Editing a minibinder against the McjB C-terminal domain-containing protein

The target was the microcin J25-processing protein McjB C-terminal domain-containing protein from Eubacteriales.

Target sequence: MTLLKLLEKFNELEWKSKKEFIKAYIYTGFFRAYILFIPFRKLAKRMGKVKCESPEEVDKDTYFEAERIGSIVSKASKYTFWKSLCLVQALTAQKLLRDKNISTTIYLGVLKDKKNNIIAHAWTRCGKYFVTGGENNEVFTVVAKFSN

Starting binder sequence: MLEKIFEIFKKNAKNQEKLVELIKKAEESDDDDKEDAFYEILEEALSEAVKGNPDVFIEVLNFLLDSIDGDEEVEELLEFFVLYLFKYKAKQ

Predicted starting complex, target first:
């Protein structure tokens, strides 16, 4: 992936989305560092109230913003110099939507495969829409949720 | 229940002397005013167990999932272990 391709994709975005793309890029780096270096209890407190869920009914404008933010987070995560794991993407989407006063829920889930390995996944919900990590999330057992 | 988790850690750790010391520190920090310190010590103890055998993740998570019965302590420990798994994967 080259700097030229990153700049090309950035230039294709409308001005409003360019701002969010820059924020997403920075936030993915910030949250990756946060996961690596900050104590788990501070990370959990940042994600919001434990065992709480954000509203399932949101208006049409909120769904449009959530979908736009989810797309931006996905695009920005492809072009970072660091790995943007599902928890990093979930935290980034939560932060961008919180900046717009839109409440979300982050879920942590586990899946035990046929070889008795444990797979962890994180996803973010706004209304009934899964902003990040929604593909095949139904196969995971939810073990924690946080709402801001 | 912490006793069982620590037994699982001991079974898998390479450096037994360090792990026993960390477990002792964790037990001394097991009160409400020291919860942040407790989980920092627990994270260090888990790291030692994982160095010895990464299968410790499977044993601990299976134990916690089997022990979940509305117990808030079990749910908080399960949250800790899943978040640690994300940290571990981020380092890979």
């Amino acid at each position: 992936m080259t700097l030229l391709k990153l700049l090309e994709k950035f230039n294709e975005l409308e001005w409003k989305s360019k701002k969010e793309f820059i924020k997403a890029y920075i936030y993915t780096g910030f949250f990756r560092a946060y996961i690596l270096f900050i104590p788990f209890r501070k990370l959990a407190k940042r994600m919001g109230k434990v065992k709480c869920e954000s509203p399932e009914e949101v208006d049409k404008d909120t769904y449009f913003e959530a979908e736009r933010i989810g797309s931006i987070v996905s695009k920005a995560s492809k072009y970072t110099f660091w790995k943007s794991l599902c928890l990093v993407q979930a935290l980034t989407a939560q932060k961008l939507l919180r900046d717009k006063n839109i409440s979300t829920t982050i879920y942590l889930g586990v899946l035990k495969d046929k070889k008795n390995n444990i797979i962890a996944h994180a996803w973010t919900r706004c209304g009934k829409y899964f902003v990040t990590g929604g593909e095949n999330n139904e196969v995971f057992t939810v073990v924690a949720k946080f709402s801001n | 229940m912490l006793e069982k988790i620590f037994e699982i850690f001991k079974k898998n750790a390479k450096n037994q002397e360090k792990l026993v010391e960390l477990i002792k520190k964790a037990e001394e920090s097991d009160d409400d005013d020291k919860e942040d310190a407790f989980y920092e010590i627990l994270e260090e103890a888990l790291s030692e167990a994982v160095k010895g055998n990464p299968d410790v993740f499977i044993e601990v998570l299976n134990f916690l999932l089997d022990s979940i019965d509305g117990d808030e302590e079990v749910e908080e420990l399960l949250e800790f272990f899943v978040l640690y798994l994300f940290k571990y994967k981020a380092k890979q």

All structures and outcomes here are model predictions, and none was measured in an experiment.

Trial 1. N62L replaced a binder residue that hydrogen-bonded to target K112, and F86V replaced a ring lying against target C86, L87, A120, H121 and A122. Introducing these edits greatly decreased the predicted affinity. No reliable bound arrangement emerged, so new contacts could not be assigned. Valine may have been too small for the ring's site, though leucine also gave up a hydrogen bond.

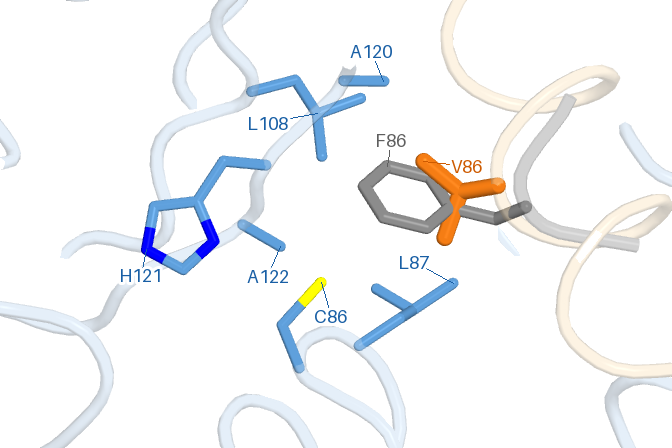
F86V near target C86, L87, L108 and A120 to A122, with the old side chain gray, the new one orange and target residues blue. Only one of the repeated predictions is pictured each time, with dashes for its possible hydrogen bonds; the text follows the consensus of the predictions, so the two can differ.

Trial 2. F80L changed a binder ring resting on target F40, while F86L changed the one against target C86, L87 and A120 to A122. The pair was likely a major setback. L80 still met F40, and L86 reached target L108 but missed C86 and A122. Leucine probably filled this largely nonpolar site less completely than phenylalanine.

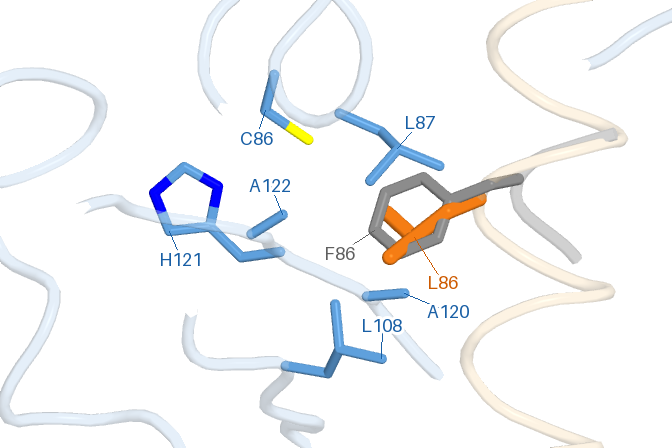
F86L among target C86, L87, L108 and A120 to A122.

Trial 3. The edits were E79L and V82Y, where the binder's glutamate had touched target F40, A144 and F146 and its valine had touched L108 and V143. So edited, the binder was predicted to bind less strongly. L79 lost A144. Y82 spread across the target's strands and hydrogen-bonded to the backbone of G109 and H121, but binder L83 and F86 each lost a contact. The large ring may have crowded its neighbors.

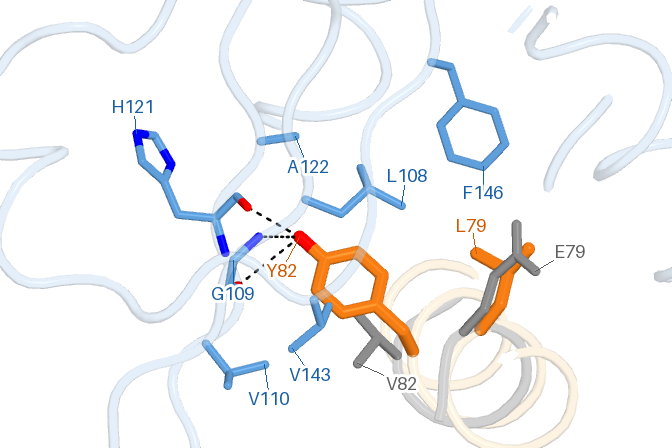
V82Y and E79L beside target L108, G109, V110, H121, V143 and F146.

Trial 4. N62D altered the binder's hydrogen-bond partner for target K112, and V82W enlarged the valine lying on target L108 and V143. The variant's modelled grip loosened. D62 formed a salt bridge with K112, and W82 reached target L87 and A120 to A122 and bonded to the G109 backbone. Yet binder L83 and F86 again lost contacts, suggesting that a bulky residue at 82 competed with them for space.

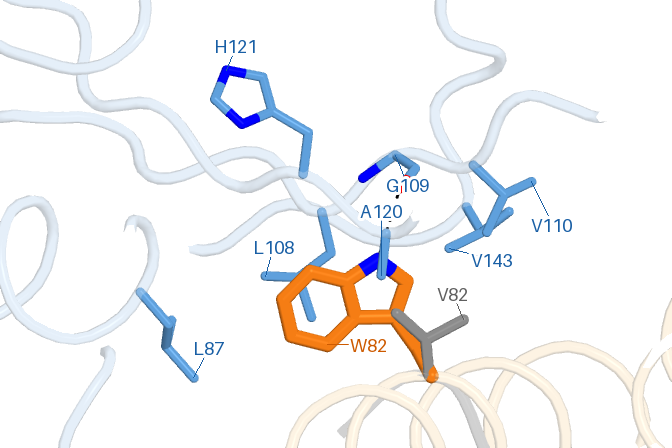
V82W among target L87, L108, G109, V110, A120, H121 and V143.

Trial 5. E75W replaced the binder's salt-bridge partner for target K51, and K91I replaced a lysine resting on target L36. For this variant, predicted association was strongly disfavored relative to the working design, still the starting binder. W75 lay on target V143, while I91 stayed on L36. Losing the charge pair was a plausible cause, although the edits were not tested apart.

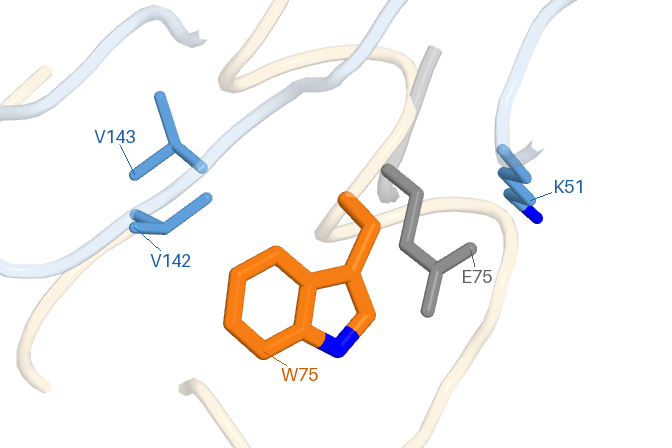
E75W near target K51, V142 and V143.

Trial 6. Next came I58T, at a binder residue that only grazed target N116 and I118, and K87R, at a lysine lying on target I35 and L36. Introducing them increased the predicted affinity, and both entered the working design. T58 settled against I118. R87 kept the lysine's contacts and added hydrogen bonds to the backbone of target I35, L36 and I38. Arginine's branched tip can serve several carbonyls at a helix end, which may have helped, though T58 could share the credit.

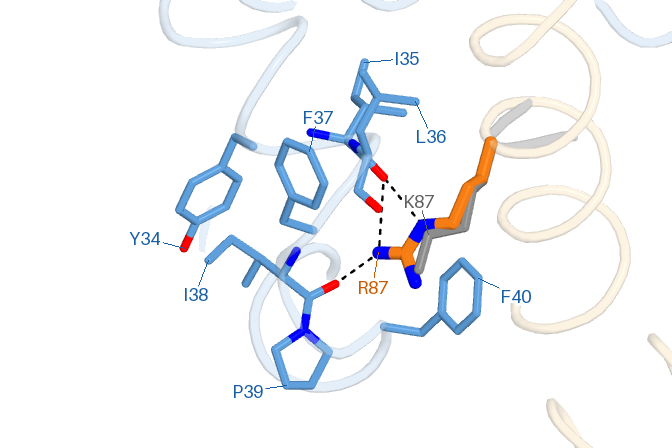
K87R beside target residues Y34 through F40.

Trial 7. Y84M changed a binder tyrosine with no lasting target contact, and A90Q lengthened an alanine that touched target L36 and made a backbone hydrogen bond to R32. The pair was likely an improvement, and both edits were carried forward. M84 only brushed target F40, whereas Q90 lay against target R32, L36 and L85 and bonded to the K83 backbone. Binder T58 also gained a bond to the target's I118 backbone. Glutamine's reach and polar tip offered a plausible, though not isolated, explanation.

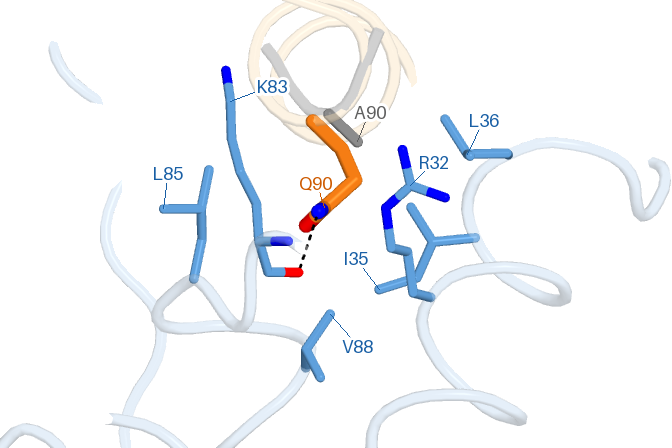
A90Q among target R32, I35, L36, K83, L85 and V88.

Trial 8. D32E, in a binder loop, and E48V, in its third helix, changed residues that made no consistent contact with the target. With these edits, the binder was expected to bind about as strongly, and the working design stood. Neither new side chain engaged the target, which probably explained the indifference.

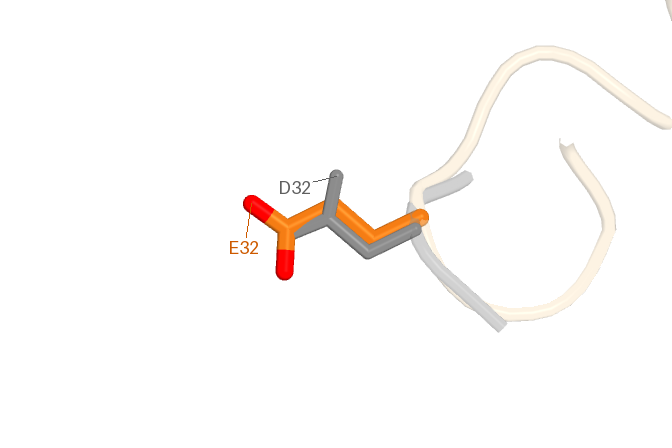
D32E, with no target residue close enough to be drawn.

Trial 9. L61I reshaped a binder residue touching target I118, and F80Q replaced the ring on target F40. The modelled grip neither tightened nor loosened appreciably, and the edits were not kept. I61 preserved the I118 contact, while Q80 only skimmed target F40 and R41. Binder M84 and R87 now met F40, perhaps making up for the missing ring.

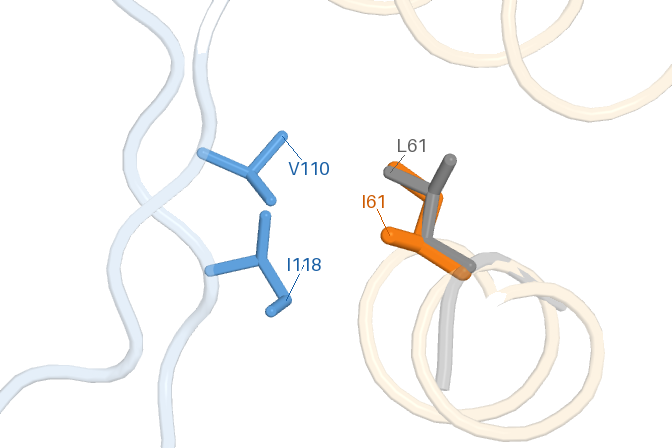
L61I near target V110 and I118.

Trial 10. D55Q changed a binder aspartate that scarcely reached target N117, and Q90E put a charge on the residue contacting target R32, L36, K83 and L85. Predicted association was on par with the working design, which was retained. Q55 hydrogen-bonded to N117, and E90 formed a salt bridge with R32 but lost the bond to K83. The new polar contacts may merely have offset that loss and the cost of shedding water.

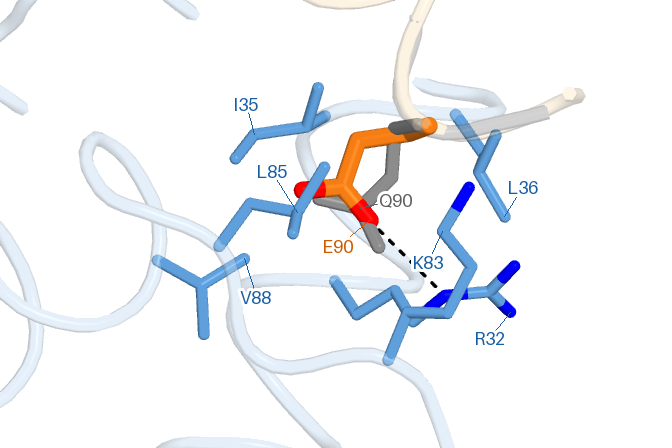
Q90E among target R32, I35, L36, K83, L85 and V88.

Trial 11. E35M replaced one of the binder's salt-bridge partners for target R41, and L83H replaced a leucine against target F40, L43, M47 and L108. Introducing the pair left predicted affinity essentially unchanged, and it was set aside. M35 still lay on R41, and H83 kept all the leucine's partners. Histidine apparently fitted the same space, and other binder acids near R41 may have made E35's charge dispensable.

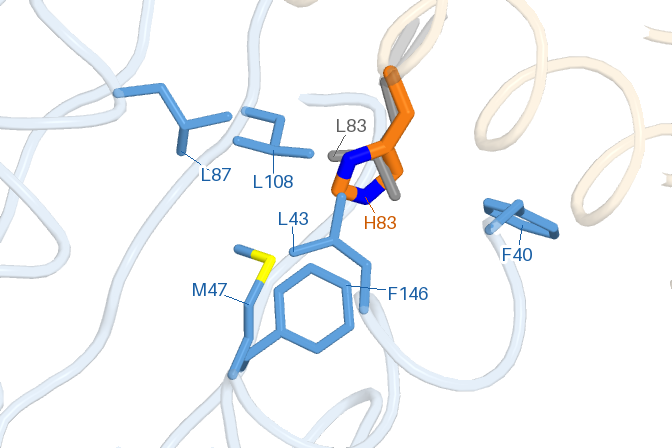
L83H among target F40, L43, M47, L87, L108 and F146.

Trial 12. F86S replaced the binder ring seated on target C86, L87, L108 and A120 to A122, and Q90P replaced the glutamine against target R32, L36, K83 and L85. Together they were likely a severe setback. Both new residues made only glancing contact. Serine presumably left the ring's site empty, as the earlier losses with smaller residues there would suggest, and proline may also have distorted the helix.

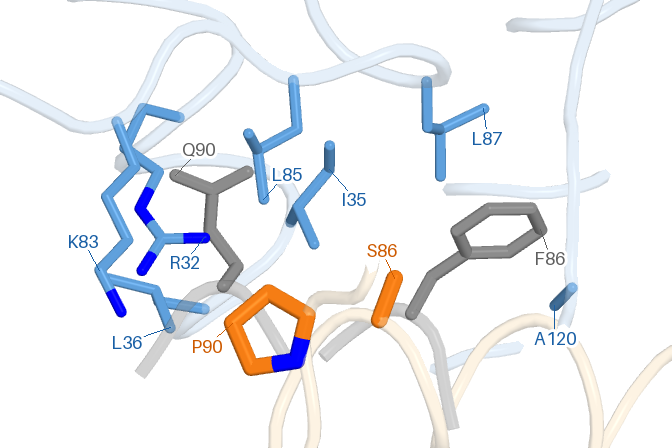
F86S and Q90P near target R32, I35, L36, K83, L85, L87 and A120.

Trial 13. The edits were N62P, at a binder residue now resting on target I118, and F80E, at the ring on target F40. This binder was predicted to bind less strongly. P62 still touched I118 and E80 paired with target R41, but binder T58 lost its bond to the I118 backbone and binder L65 left target V110. Proline, lacking a backbone NH, may have disturbed the fourth helix, which carried both.

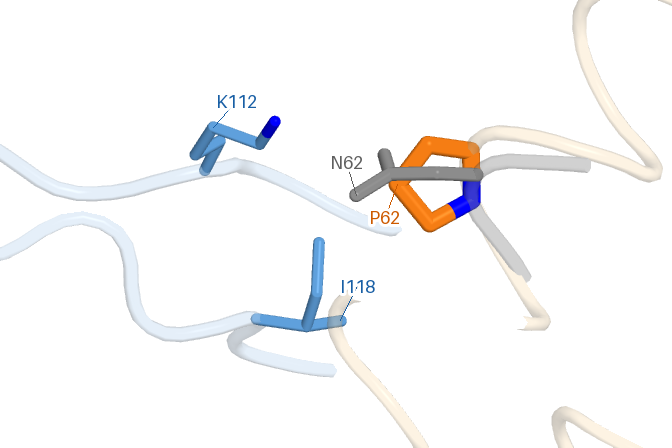
N62P near target K112 and I118.

Trial 14. E79N shortened a binder residue touching target F40 and A144, and Q90R made positive the one contacting target R32, L36, K83 and L85. The variant's computed grip loosened. N79 kept only F40, and R90 retained only a backbone hydrogen bond to K83. Arginine may have been repelled by target R32 and K83, where glutamine and glutamate had been accommodated, though the lost A144 contact could also have mattered.

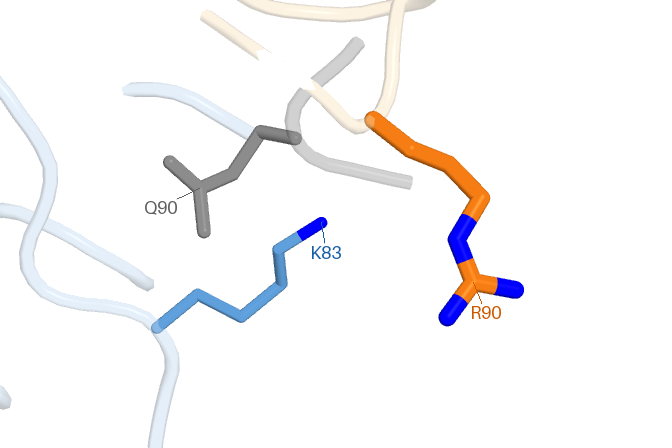
Q90R near target K83, with the old binder laid onto the new pose.

Trial 15. M84V changed the binder methionine that brushed target F40, and R87N shortened the arginine bonded to the backbone of target I35, L36 and I38. Predicted association was heavily disfavored relative to the working design. V84 rested on F40. N87 still bonded to I35 and L36 but no longer lay against them or reached I38, so asparagine was probably too short.

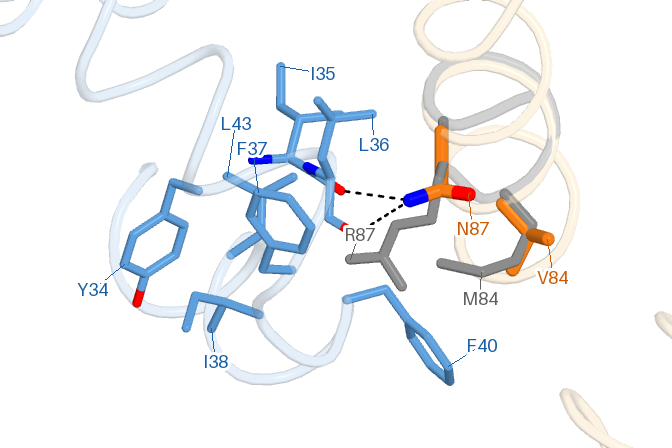
R87N and M84V near target Y34 to I38, F40 and L43.

Trial 16. M84L was paired with R87N, changing the same binder residues, one grazing target F40 and the other bonded to target I35, L36 and I38. Introducing them sharply decreased the predicted affinity. Both L84 and N87 met F40, but N87 bonded only to I35. A large loss with either valine or leucine at 84 pointed toward the shared R87N, although both variants also lacked the methionine.

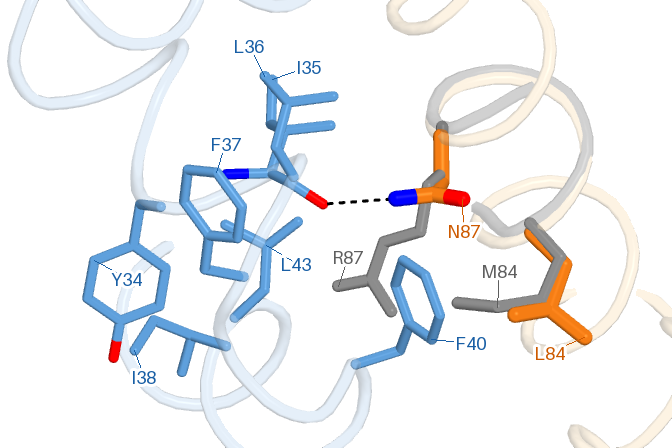
R87N and M84L near target Y34 to I38, F40 and L43.

Trial 17. E28K reversed a charge in the binder's second helix that had no regular target partner, and F80N replaced the ring on target F40. The pair was likely a wash and was not adopted. K28 stayed free of the target, and N80 hardly reached F40, which binder E43 and M84 now touched. As with glutamine at 80, other residues seemed able to cover for the ring.

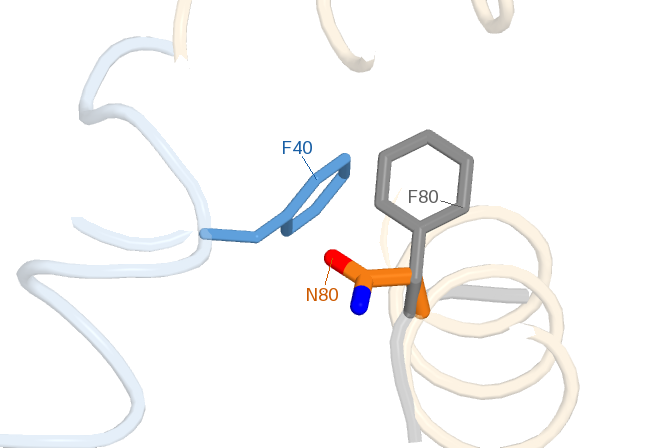
F80N beside target F40.

Trial 18. E35Y replaced a binder glutamate salt-bridged to target R41, and T58I restored the starting residue where threonine had touched target I118 and bonded to its backbone. With these edits, the binder was expected to bind far less strongly. Y35 made only faint contact with R41, and I58 lay on target N116 and I118 without the hydrogen bond. Since E35M had been tolerated, the lost hydroxyl or tyrosine's poor fit seemed likelier causes than the lost charge.

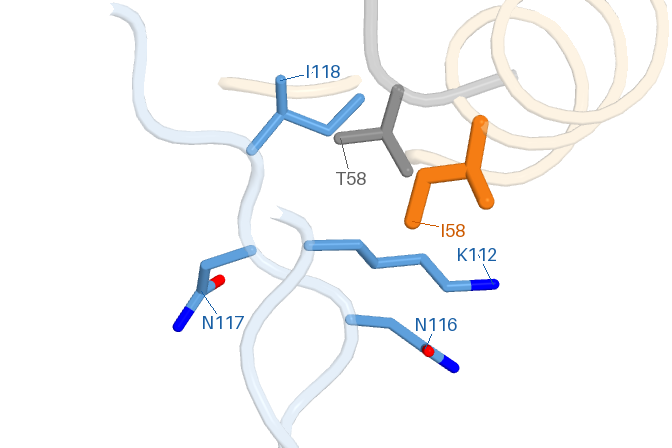
T58I near target K112, N116, N117 and I118.

The best design overall was the working design from trial 7, carrying I58T, Y84M, K87R and A90Q. It had a confidently modelled interface and was predicted to bind more strongly than the starting binder.

Final binder sequence: MLEKIFEIFKKNAKNQEKLVELIKKAEESDDDDKEDAFYEILEEALSEAVKGNPDVFTEVLNFLLDSIDGDEEVEELLEFFVLMLFRYKQKQ

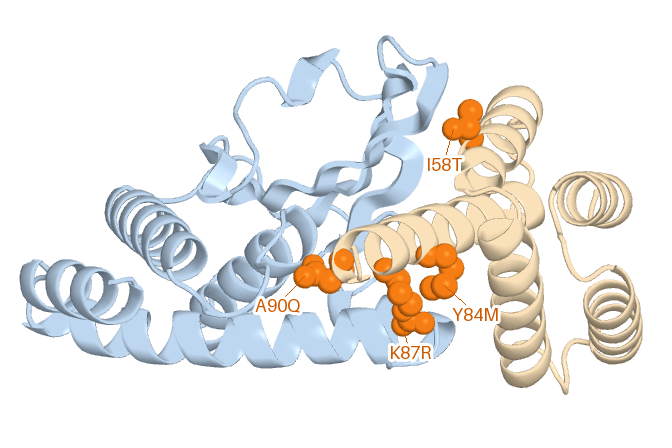
The final complex, with the target pale blue, the binder pale orange and the side chains that differ from the start as orange spheres.

The predictions favored an interface carried mainly by the binder's fifth helix, though paired edits left each position's role an inference. Binder position 86 called for phenylalanine against target L87, L108 and A120 to A122, flanked by a compact valine at 82 and leucine or histidine at 83. Position 87 favored arginine, long enough to bond to the backbone of target I35, L36 and I38, and position 90 suited glutamine or glutamate beside target R32. The best design also had threonine at 58 for the target's I118 backbone, glutamate at 75 for target K51, glutamate at 79 against target F40 and A144, and methionine at 84. Binder position 80 was more forgiving.

The predictions disfavored smaller residues at binder position 86, bulky aromatics at 82, asparagine at 87, arginine at 90, tryptophan at 75 and proline in the contacting helices. Extra contacts did not by themselves raise predicted affinity, especially when they came at the expense of those already in place.